Target, a LAGLIDADG homing endonuclease from Niallia (possibly a single domain of it): MVNKRKLFVKNLVIASLMSEGYLDPFSSKVELRVPYDIRKTQYLLSLIKDYNLEDGITVLANKSVFIIHHCDELVSLTKQWYKDGQKIFSMVLDYNLINMESIILSNILFGRREEFYITIPTTIHKDFLKAISICISKHIDVPVNYKPNQINILNVQDYFKKVAGTLPTYHIAELITFLTEKEKKRIREEISI

Starting design, a 63-residue minibinder: MAFSEEKLEDIFDLYLEYLVYLHRKGKLSADEVYNKMLEFARFLFKDSEEYEKYLRKVKRRMQ

The predicted pose of the binder on its target:
């Protein structure tokens, strides 16, 4: 449990930094404040309970924010991903920090389904959006593009197929909610034979 | 869990069908499909009566 707990916190910190998570300027300790989709509050609370993280993560559902409190994983990652008050990304240093779990957490907690893609809001500095988008695309094997303050996963059906056989079961229920009815129908047709 | 019962059934059926497909393609063993669906049903359905209904559906599909 402890090794799994630490790995989950690491993945959650990475997922939050990919999106809109930011260092709390008013805390005397290193703490991350993370805007998230309020509709995912029960999913988040379930994960916190499953990993015994009630003391390490505070959910403020009325503000649609959660707080990752001070821990070694947070200090290490914020040191690496911040420069001069801005979130950055280096393909050479950071590629292996990102993994499938961190990408899926970022999608579920922060993503919105648009007509043709999933968009993840981000505060990563604009000069690094291309690099992180390429990194995500390599991990999930589908096209990923970007605009100011957003990262877009383009081929949602193929993304689902890439990850569905490998995910922890609880994540799958939330991931399926990002499929359109047309995509679900198309998947059912493809797999019927 | 903030899903309606109809939504949960739709999610369960899609996931089961996809895992059976992966099994046919040799990417998952039958035991892996059963174990994944067992864990999934436990998270979705706390009522043992509903759990048994969906477990029977898994067994029929893996026949």

The site was mostly helical, lying chiefly along the target's stretch from Phe160 to Ile191. It offered hydrophobic side chains such as Phe160, Ile172, Ile176 and Ile191 alongside charged ones such as Glu174, Lys184 and Arg188. The binder faced it mainly with its first two helices.

All structures and binding effects described here came from a model, so none should be taken as an experimental result. Each design was made from the incumbent, the best design up to that point, and compared with it.

The first design carried N35E, in the binder's second helix, where Asn35 had no consistent contact with the target. The substitution left the binder's predicted hold about as it was, and the starting design remained the incumbent. The variant could not be placed with confidence, however, so this was weak evidence that the position tolerates a negative charge.

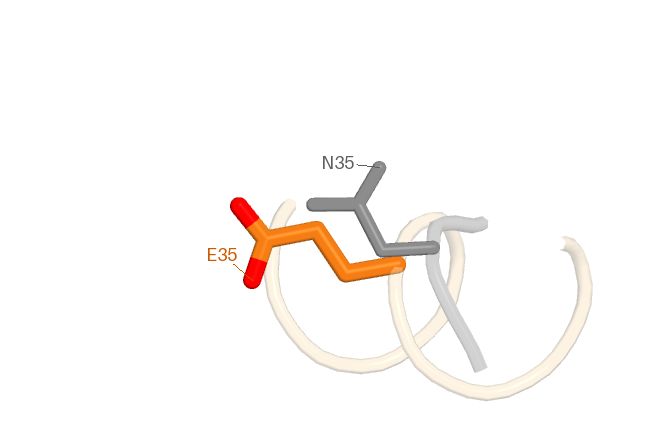
N35E, with the old side chain gray and the new one orange; target residues are blue in these close-ups, but none is near enough to appear here. The close-ups each come from a single predicted structure, whose polar contacts are dashed; some don't hold up in repeat predictions, and the text doesn't count them.

Next came Y21D with E39R. Tyr21, in the binder's first helix, rested against the target's Ile191, while Glu39, in the second, touched and hydrogen-bonded to the target's Thr169. I'd call the pair a loser for predicted binding. No reliable pose emerged. A small, charged aspartate is plausibly a poor partner for isoleucine, but the charge reversal at position 39 could also have been responsible.

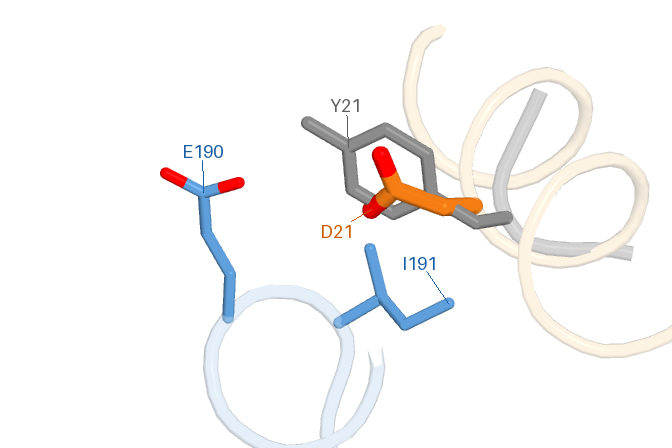
Y21D, shown with the target's Glu190 and Ile191.

E17F and Y21W changed two first-helix residues near the target's Ile191, which Glu17 grazed and Tyr21 leaned on. This variant lost affinity in the model, and its position on the target was uncertain. Two enlarged side chains may have crowded the same patch, though neither could be blamed individually.

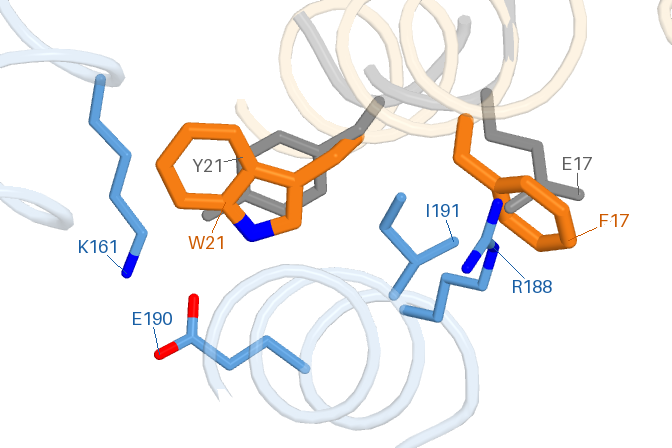
E17F and Y21W, with the target's Lys161, Arg188, Glu190 and Ile191.

L14F was then tried with F43Y. Leu14, in the binder's first helix, lay against the target's Ile176, Lys184 and Arg188, and Phe43, in the second, met the target's Tyr170. Modelled binding rose, and this design became the incumbent.

Phe14 kept the leucine's partners and also reached the target's Phe160, Leu179 and Ile187, while the binder's Tyr43 added Ala173. Elsewhere, the binder's Tyr18 gained contact with Ile187 but lost a hydrogen bond to the backbone of Lys161, and its Met1 formed a backbone hydrogen bond with the target's Arg39. The ring at position 14 probably filled a hydrophobic hollow more completely, but the credit belonged to the pair.

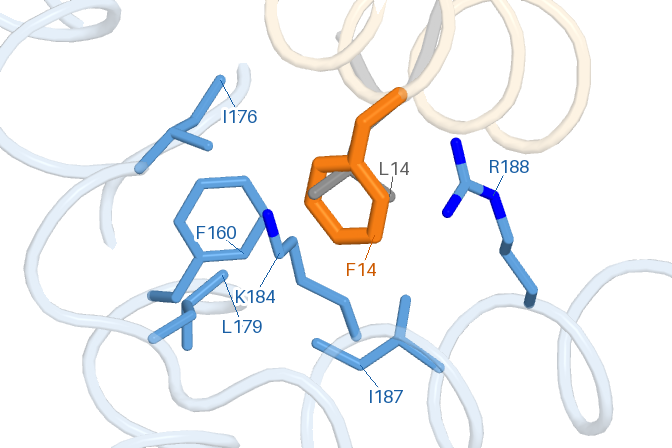
L14F among the target's Phe160, Ile176, Leu179, Lys184, Ile187 and Arg188.

E39G removed a binder side chain that lay against the target's Thr169. It left the computed grip about where the incumbent's was. Glycine only brushed Thr169, suggesting that the glutamate's contact had contributed little.

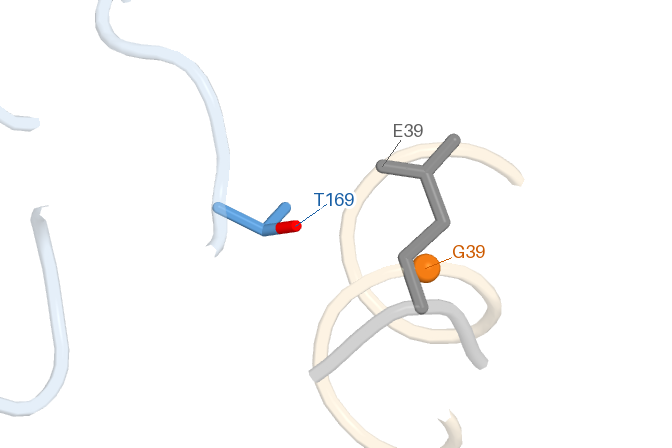
E39G beside the target's Thr169.

F40M altered the neighboring second-helix position, where the binder's Phe40 pressed against the target's Thr169, Ile172 and Ala173. I'd call it a winner by a wide margin for predicted binding, and it became the incumbent.

Met40 kept only Ala173 in this model. The binder's Tyr15 gained contact with the target's Ala164, its Tyr43 reached Glu174, and its Met1 lost the bond to the target's Arg39. Perhaps the slender, flexible methionine let the surrounding residues settle where a rigid ring had held them off. A side chain that touches more of the target does not necessarily fit better.

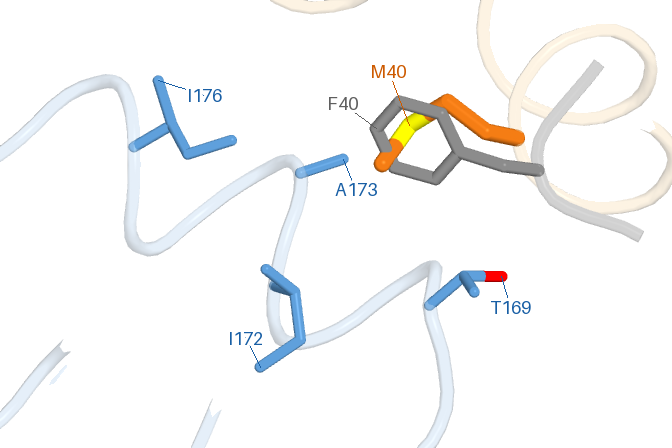
F40M, with the target's Thr169, Ile172, Ala173 and Ile176.

D10E lengthened an acidic side chain in the binder's first helix. Asp10 formed salt bridges with the target's Lys184 and Arg188, while sitting near the like-charged Glu181. The variant roughly kept its predicted affinity, and the incumbent stayed. Glu10 held no lasting contact, and the binder's Glu39 lost a hydrogen bond to Thr169. The salt bridges may have been worth little because water competes for such charges and Glu181 offset some of the attraction.

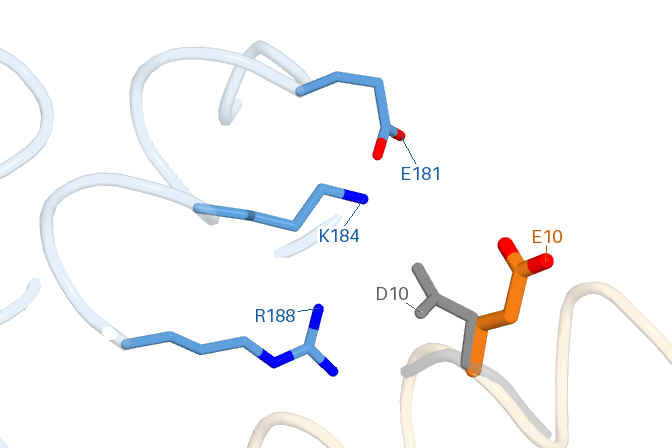
D10E, with the target's Glu181, Lys184 and Arg188.

A2G was tried in the binder's opening loop, where Ala2 made no regular contact with the target. Binding held steady, per the model. Gly2 also stayed clear of the target, so there was presumably little to gain or lose.

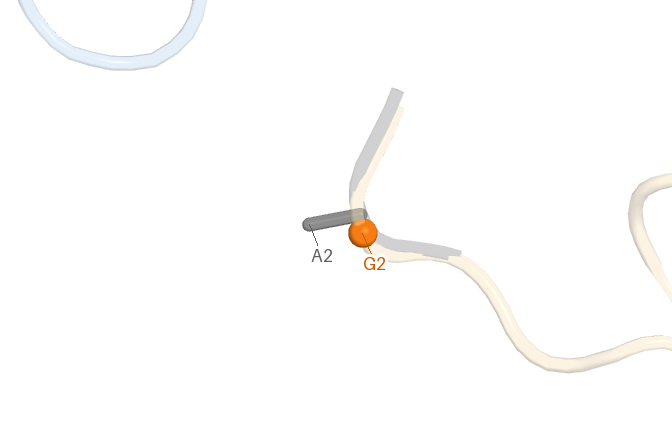
A2G, with no target residue close enough to be drawn.

Y18W enlarged a first-helix ring that nestled among the target's Phe160, Lys161, Ala164, Ile187 and Ile191. The substitution left the predicted hold looser than the incumbent's. Trp18 touched the same residues, but the binder's Tyr15 lost its contacts with Ala164 and Thr169, including a hydrogen bond to the Ala164 backbone. The larger ring apparently gained no new partners while disturbing its neighbor one helical turn away.

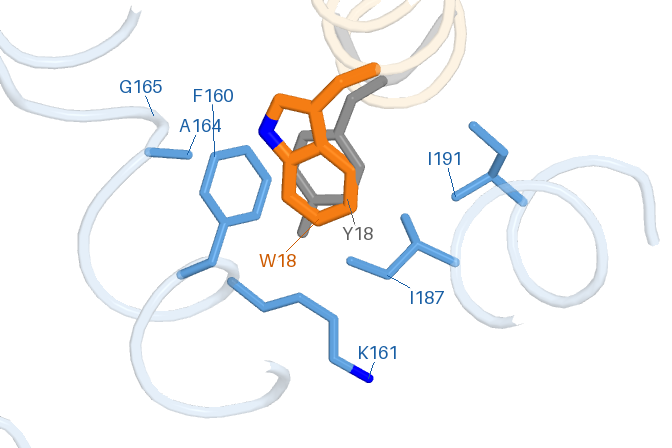
Y18W among the target's Phe160, Lys161, Ala164, Gly165, Ile187 and Ile191.

M40L and Y43R came together in the binder's second helix. Met40 touched the target's Ala173, and the binder's Tyr43 lay against Tyr170, Ala173 and Glu174, hydrogen-bonding to that glutamate. I'd call this combination a loser in the model's estimate of binding.

Leu40 only skimmed Thr169 and Ala173. Arg43 kept Tyr170 but gave up Ala173 and Glu174 for a hydrogen bond to the target's Ser46 and a salt bridge with its Asp50. Branched leucine may have fitted less well than methionine, or the new polar links may not have repaid the loss of the ring.

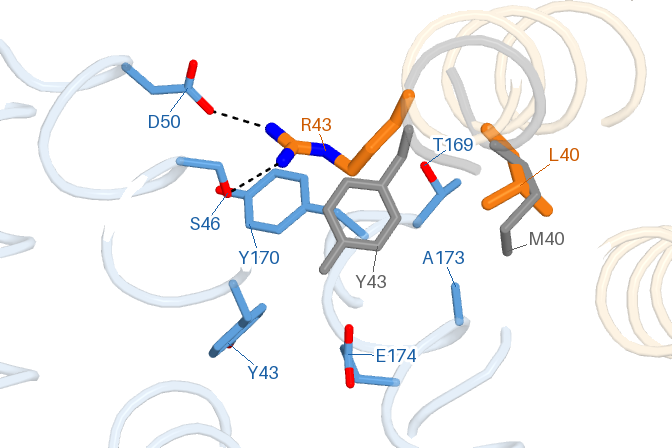
M40L and Y43R, with the target's Tyr43, Ser46, Asp50, Thr169, Tyr170, Ala173 and Glu174.

E9Q and S48P changed the binder's first and third helices, respectively, at positions with no persistent target contact. The variant gained predicted affinity and became the incumbent, carrying both substitutions forward. Neither new residue engaged the target, and the binder's Glu39 lost its hydrogen bond to Thr169, so the contacts did not explain the gain. Removing a charge or stiffening the backbone with proline might have acted indirectly.

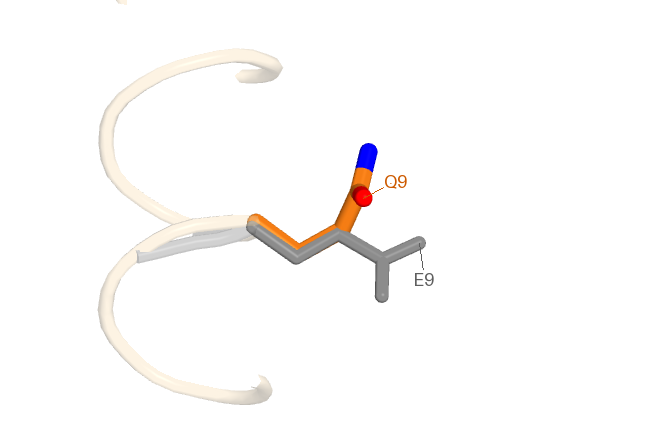
E9Q, with no target residue within drawing range.

M1S was tried with D10E. The binder's Met1 touched the target's Glu174, and Asp10 still paired with Lys184 and Arg188 near Glu181. Modelled binding stayed about level with the incumbent's. Ser1 let go of the target, while Glu10 kept the Lys184 bridge, lost Arg188 and remained close to Glu181. Both lost contacts seemed dispensable.

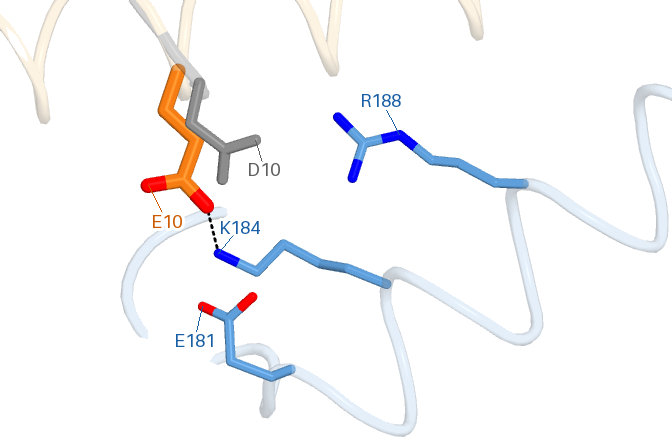
D10E beside the target's Glu181, Lys184 and Arg188.

K36R was combined with E39G. In the binder's second helix, Lys36 hydrogen-bonded to the backbone of the target's Gly165, and both it and Glu39 touched Thr169. The pair left the expected hold essentially unchanged. Arg36 bonded to the backbone of Ala164 and Leu167 instead and kept Thr169, which Gly39 only grazed and the binder's Tyr15 no longer touched. Lysine and arginine both donate hydrogen bonds, so this was probably an even exchange.

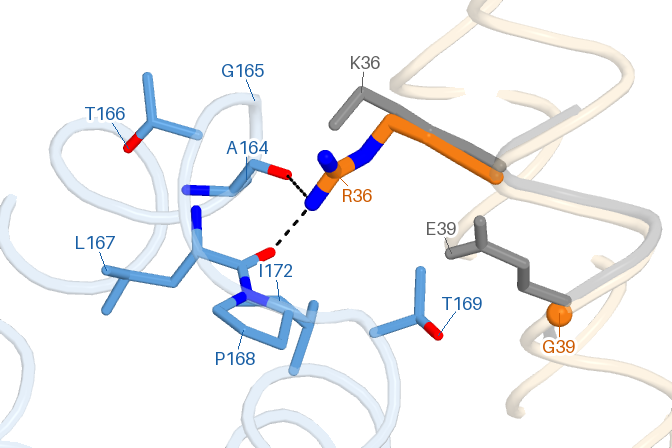
K36R and E39G, with the target's residues Ala164 through Thr169 and Ile172.

F14Q put a polar amide where the binder's Phe14 sat among the target's Phe160, Ile176, Leu179, Lys184, Ile187 and Arg188. I'd call it a heavy loser for predicted binding. The model found no dependable pose. Glutamine likely could not satisfy its polar groups in this largely oily hollow, which had accommodated both leucine and phenylalanine.

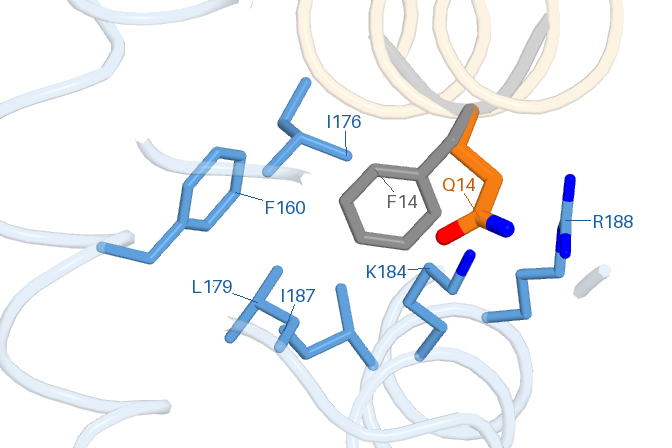
F14Q laid onto the earlier design's pose, with the target's Phe160, Ile176, Leu179, Lys184, Ile187 and Arg188.

F3H accompanied D10E in another design. Phe3, in the binder's opening loop, rested on the target's Thr177, and Asp10 bridged to Lys184 and Arg188. The variant retained about the same computed affinity. His3 made only glancing contact with Thr177, and Glu10, still near Glu181, again bridged to Lys184 alone. The loop's ring appeared to supply little of the hold.

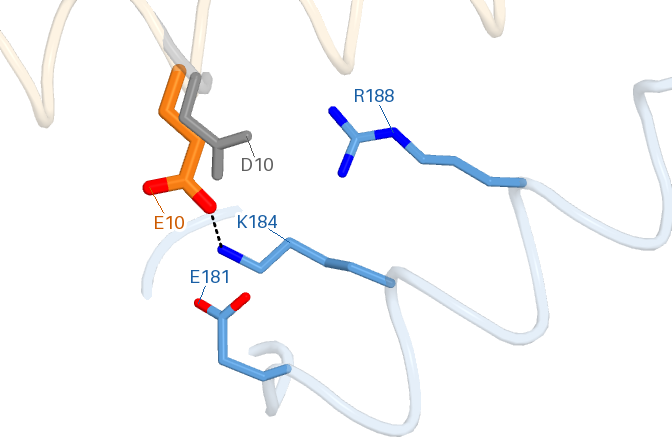
D10E in the F3H variant, with the target's Glu181, Lys184 and Arg188.

F3H was also tried with K36R, replacing the binder's ring on the target's Thr177 and its lysine at Gly165 and Thr169. Binding held about steady in the prediction. His3 brushed Thr177, and Arg36 again touched Thr169 and bonded to the backbone of Ala164 and Leu167. The binder's Met1 picked up Ala173 while its Tyr15 lost Thr169, small shifts that may have balanced out.

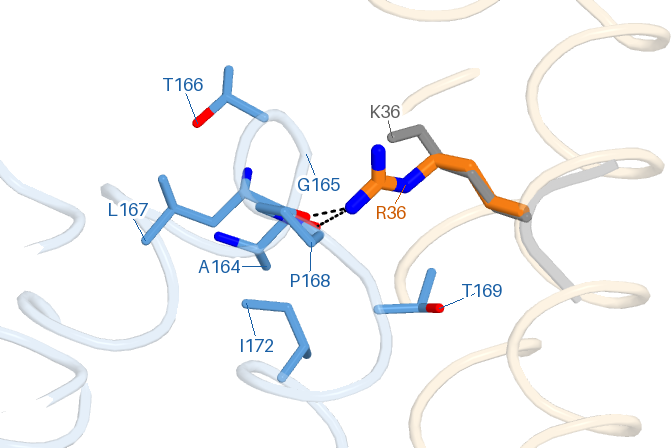
K36R, with the target's residues Ala164 through Thr169 and Ile172.

Y15D and E17H both fell in the binder's first helix. Tyr15 hydrogen-bonded to the backbone of the target's Ala164 and lay against Ala164, Thr169, Ile172 and Ile176, while Glu17 rested against Arg188 and formed a salt bridge with it. Together the substitutions left the predicted hold far looser.

Asp15 retained only Ile176, and His17 gave up Arg188 for a light touch on Ile191. The binder's Lys36 lost contact with Thr169, although its Glu39 regained a hydrogen bond there. Swapping a broad ring for a charge beside hydrophobic residues was a likely cost, but it could not be separated from the lost salt bridge.

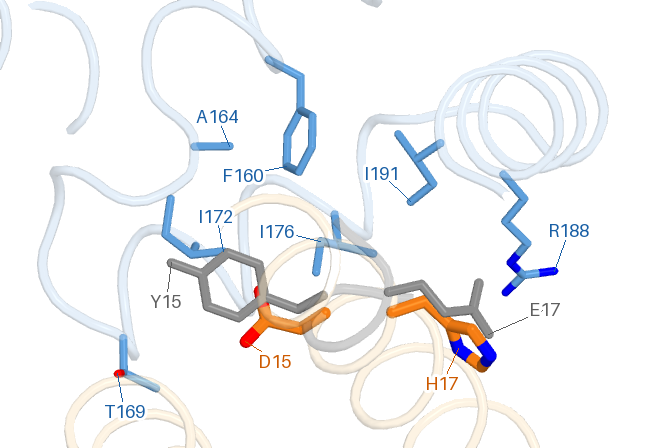
Y15D and E17H, with the target's Phe160, Ala164, Thr169, Ile172, Ile176, Arg188 and Ile191.

The best design overall carried E9Q, L14F, F40M, F43Y and S48P. It was predicted to bind far better than the start, with a confidently modelled interface.

Final sequence: MAFSEEKLQDIFDFYLEYLVYLHRKGKLSADEVYNKMLEMARYLFKDPEEYEKYLRKVKRRMQ

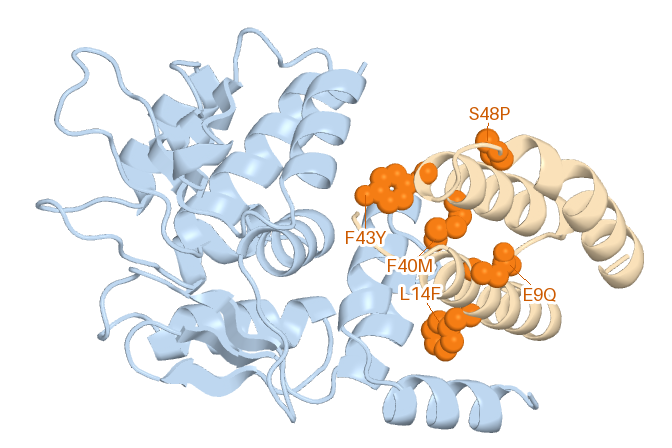
The whole final complex, with the target pale blue, the binder pale orange and the side chains that differ from the start as orange spheres.

For this target, the predictions favor a hydrophobic, largely aromatic face on the binder's first helix. Its anchor is Phe14, in the hollow lined by the target's Phe160, Ile176, Leu179 and Ile187. Beside it, the binder's Tyr15 covers Ile172 and bonds to the Ala164 backbone, and its Tyr18 and Tyr21 cover Ile191. On the second helix, they favor flexible methionine at position 40, against the target's Ala173, and tyrosine at 43, against Tyr170 and Glu174. Binder positions 1, 2, 3, 10, 36 and 39 appear more forgiving, and Gln9 and Pro48 helped as a pair for no visible reason.

The predictions argue against a polar side chain at binder position 14 and against extra bulk, namely tryptophan at 18 or phenylalanine at 40. Less certainly, since these came in pairs, they disfavor aspartate at 15 or 21, tryptophan at 21, phenylalanine or histidine at 17, arginine at 39 or 43, and leucine at 40.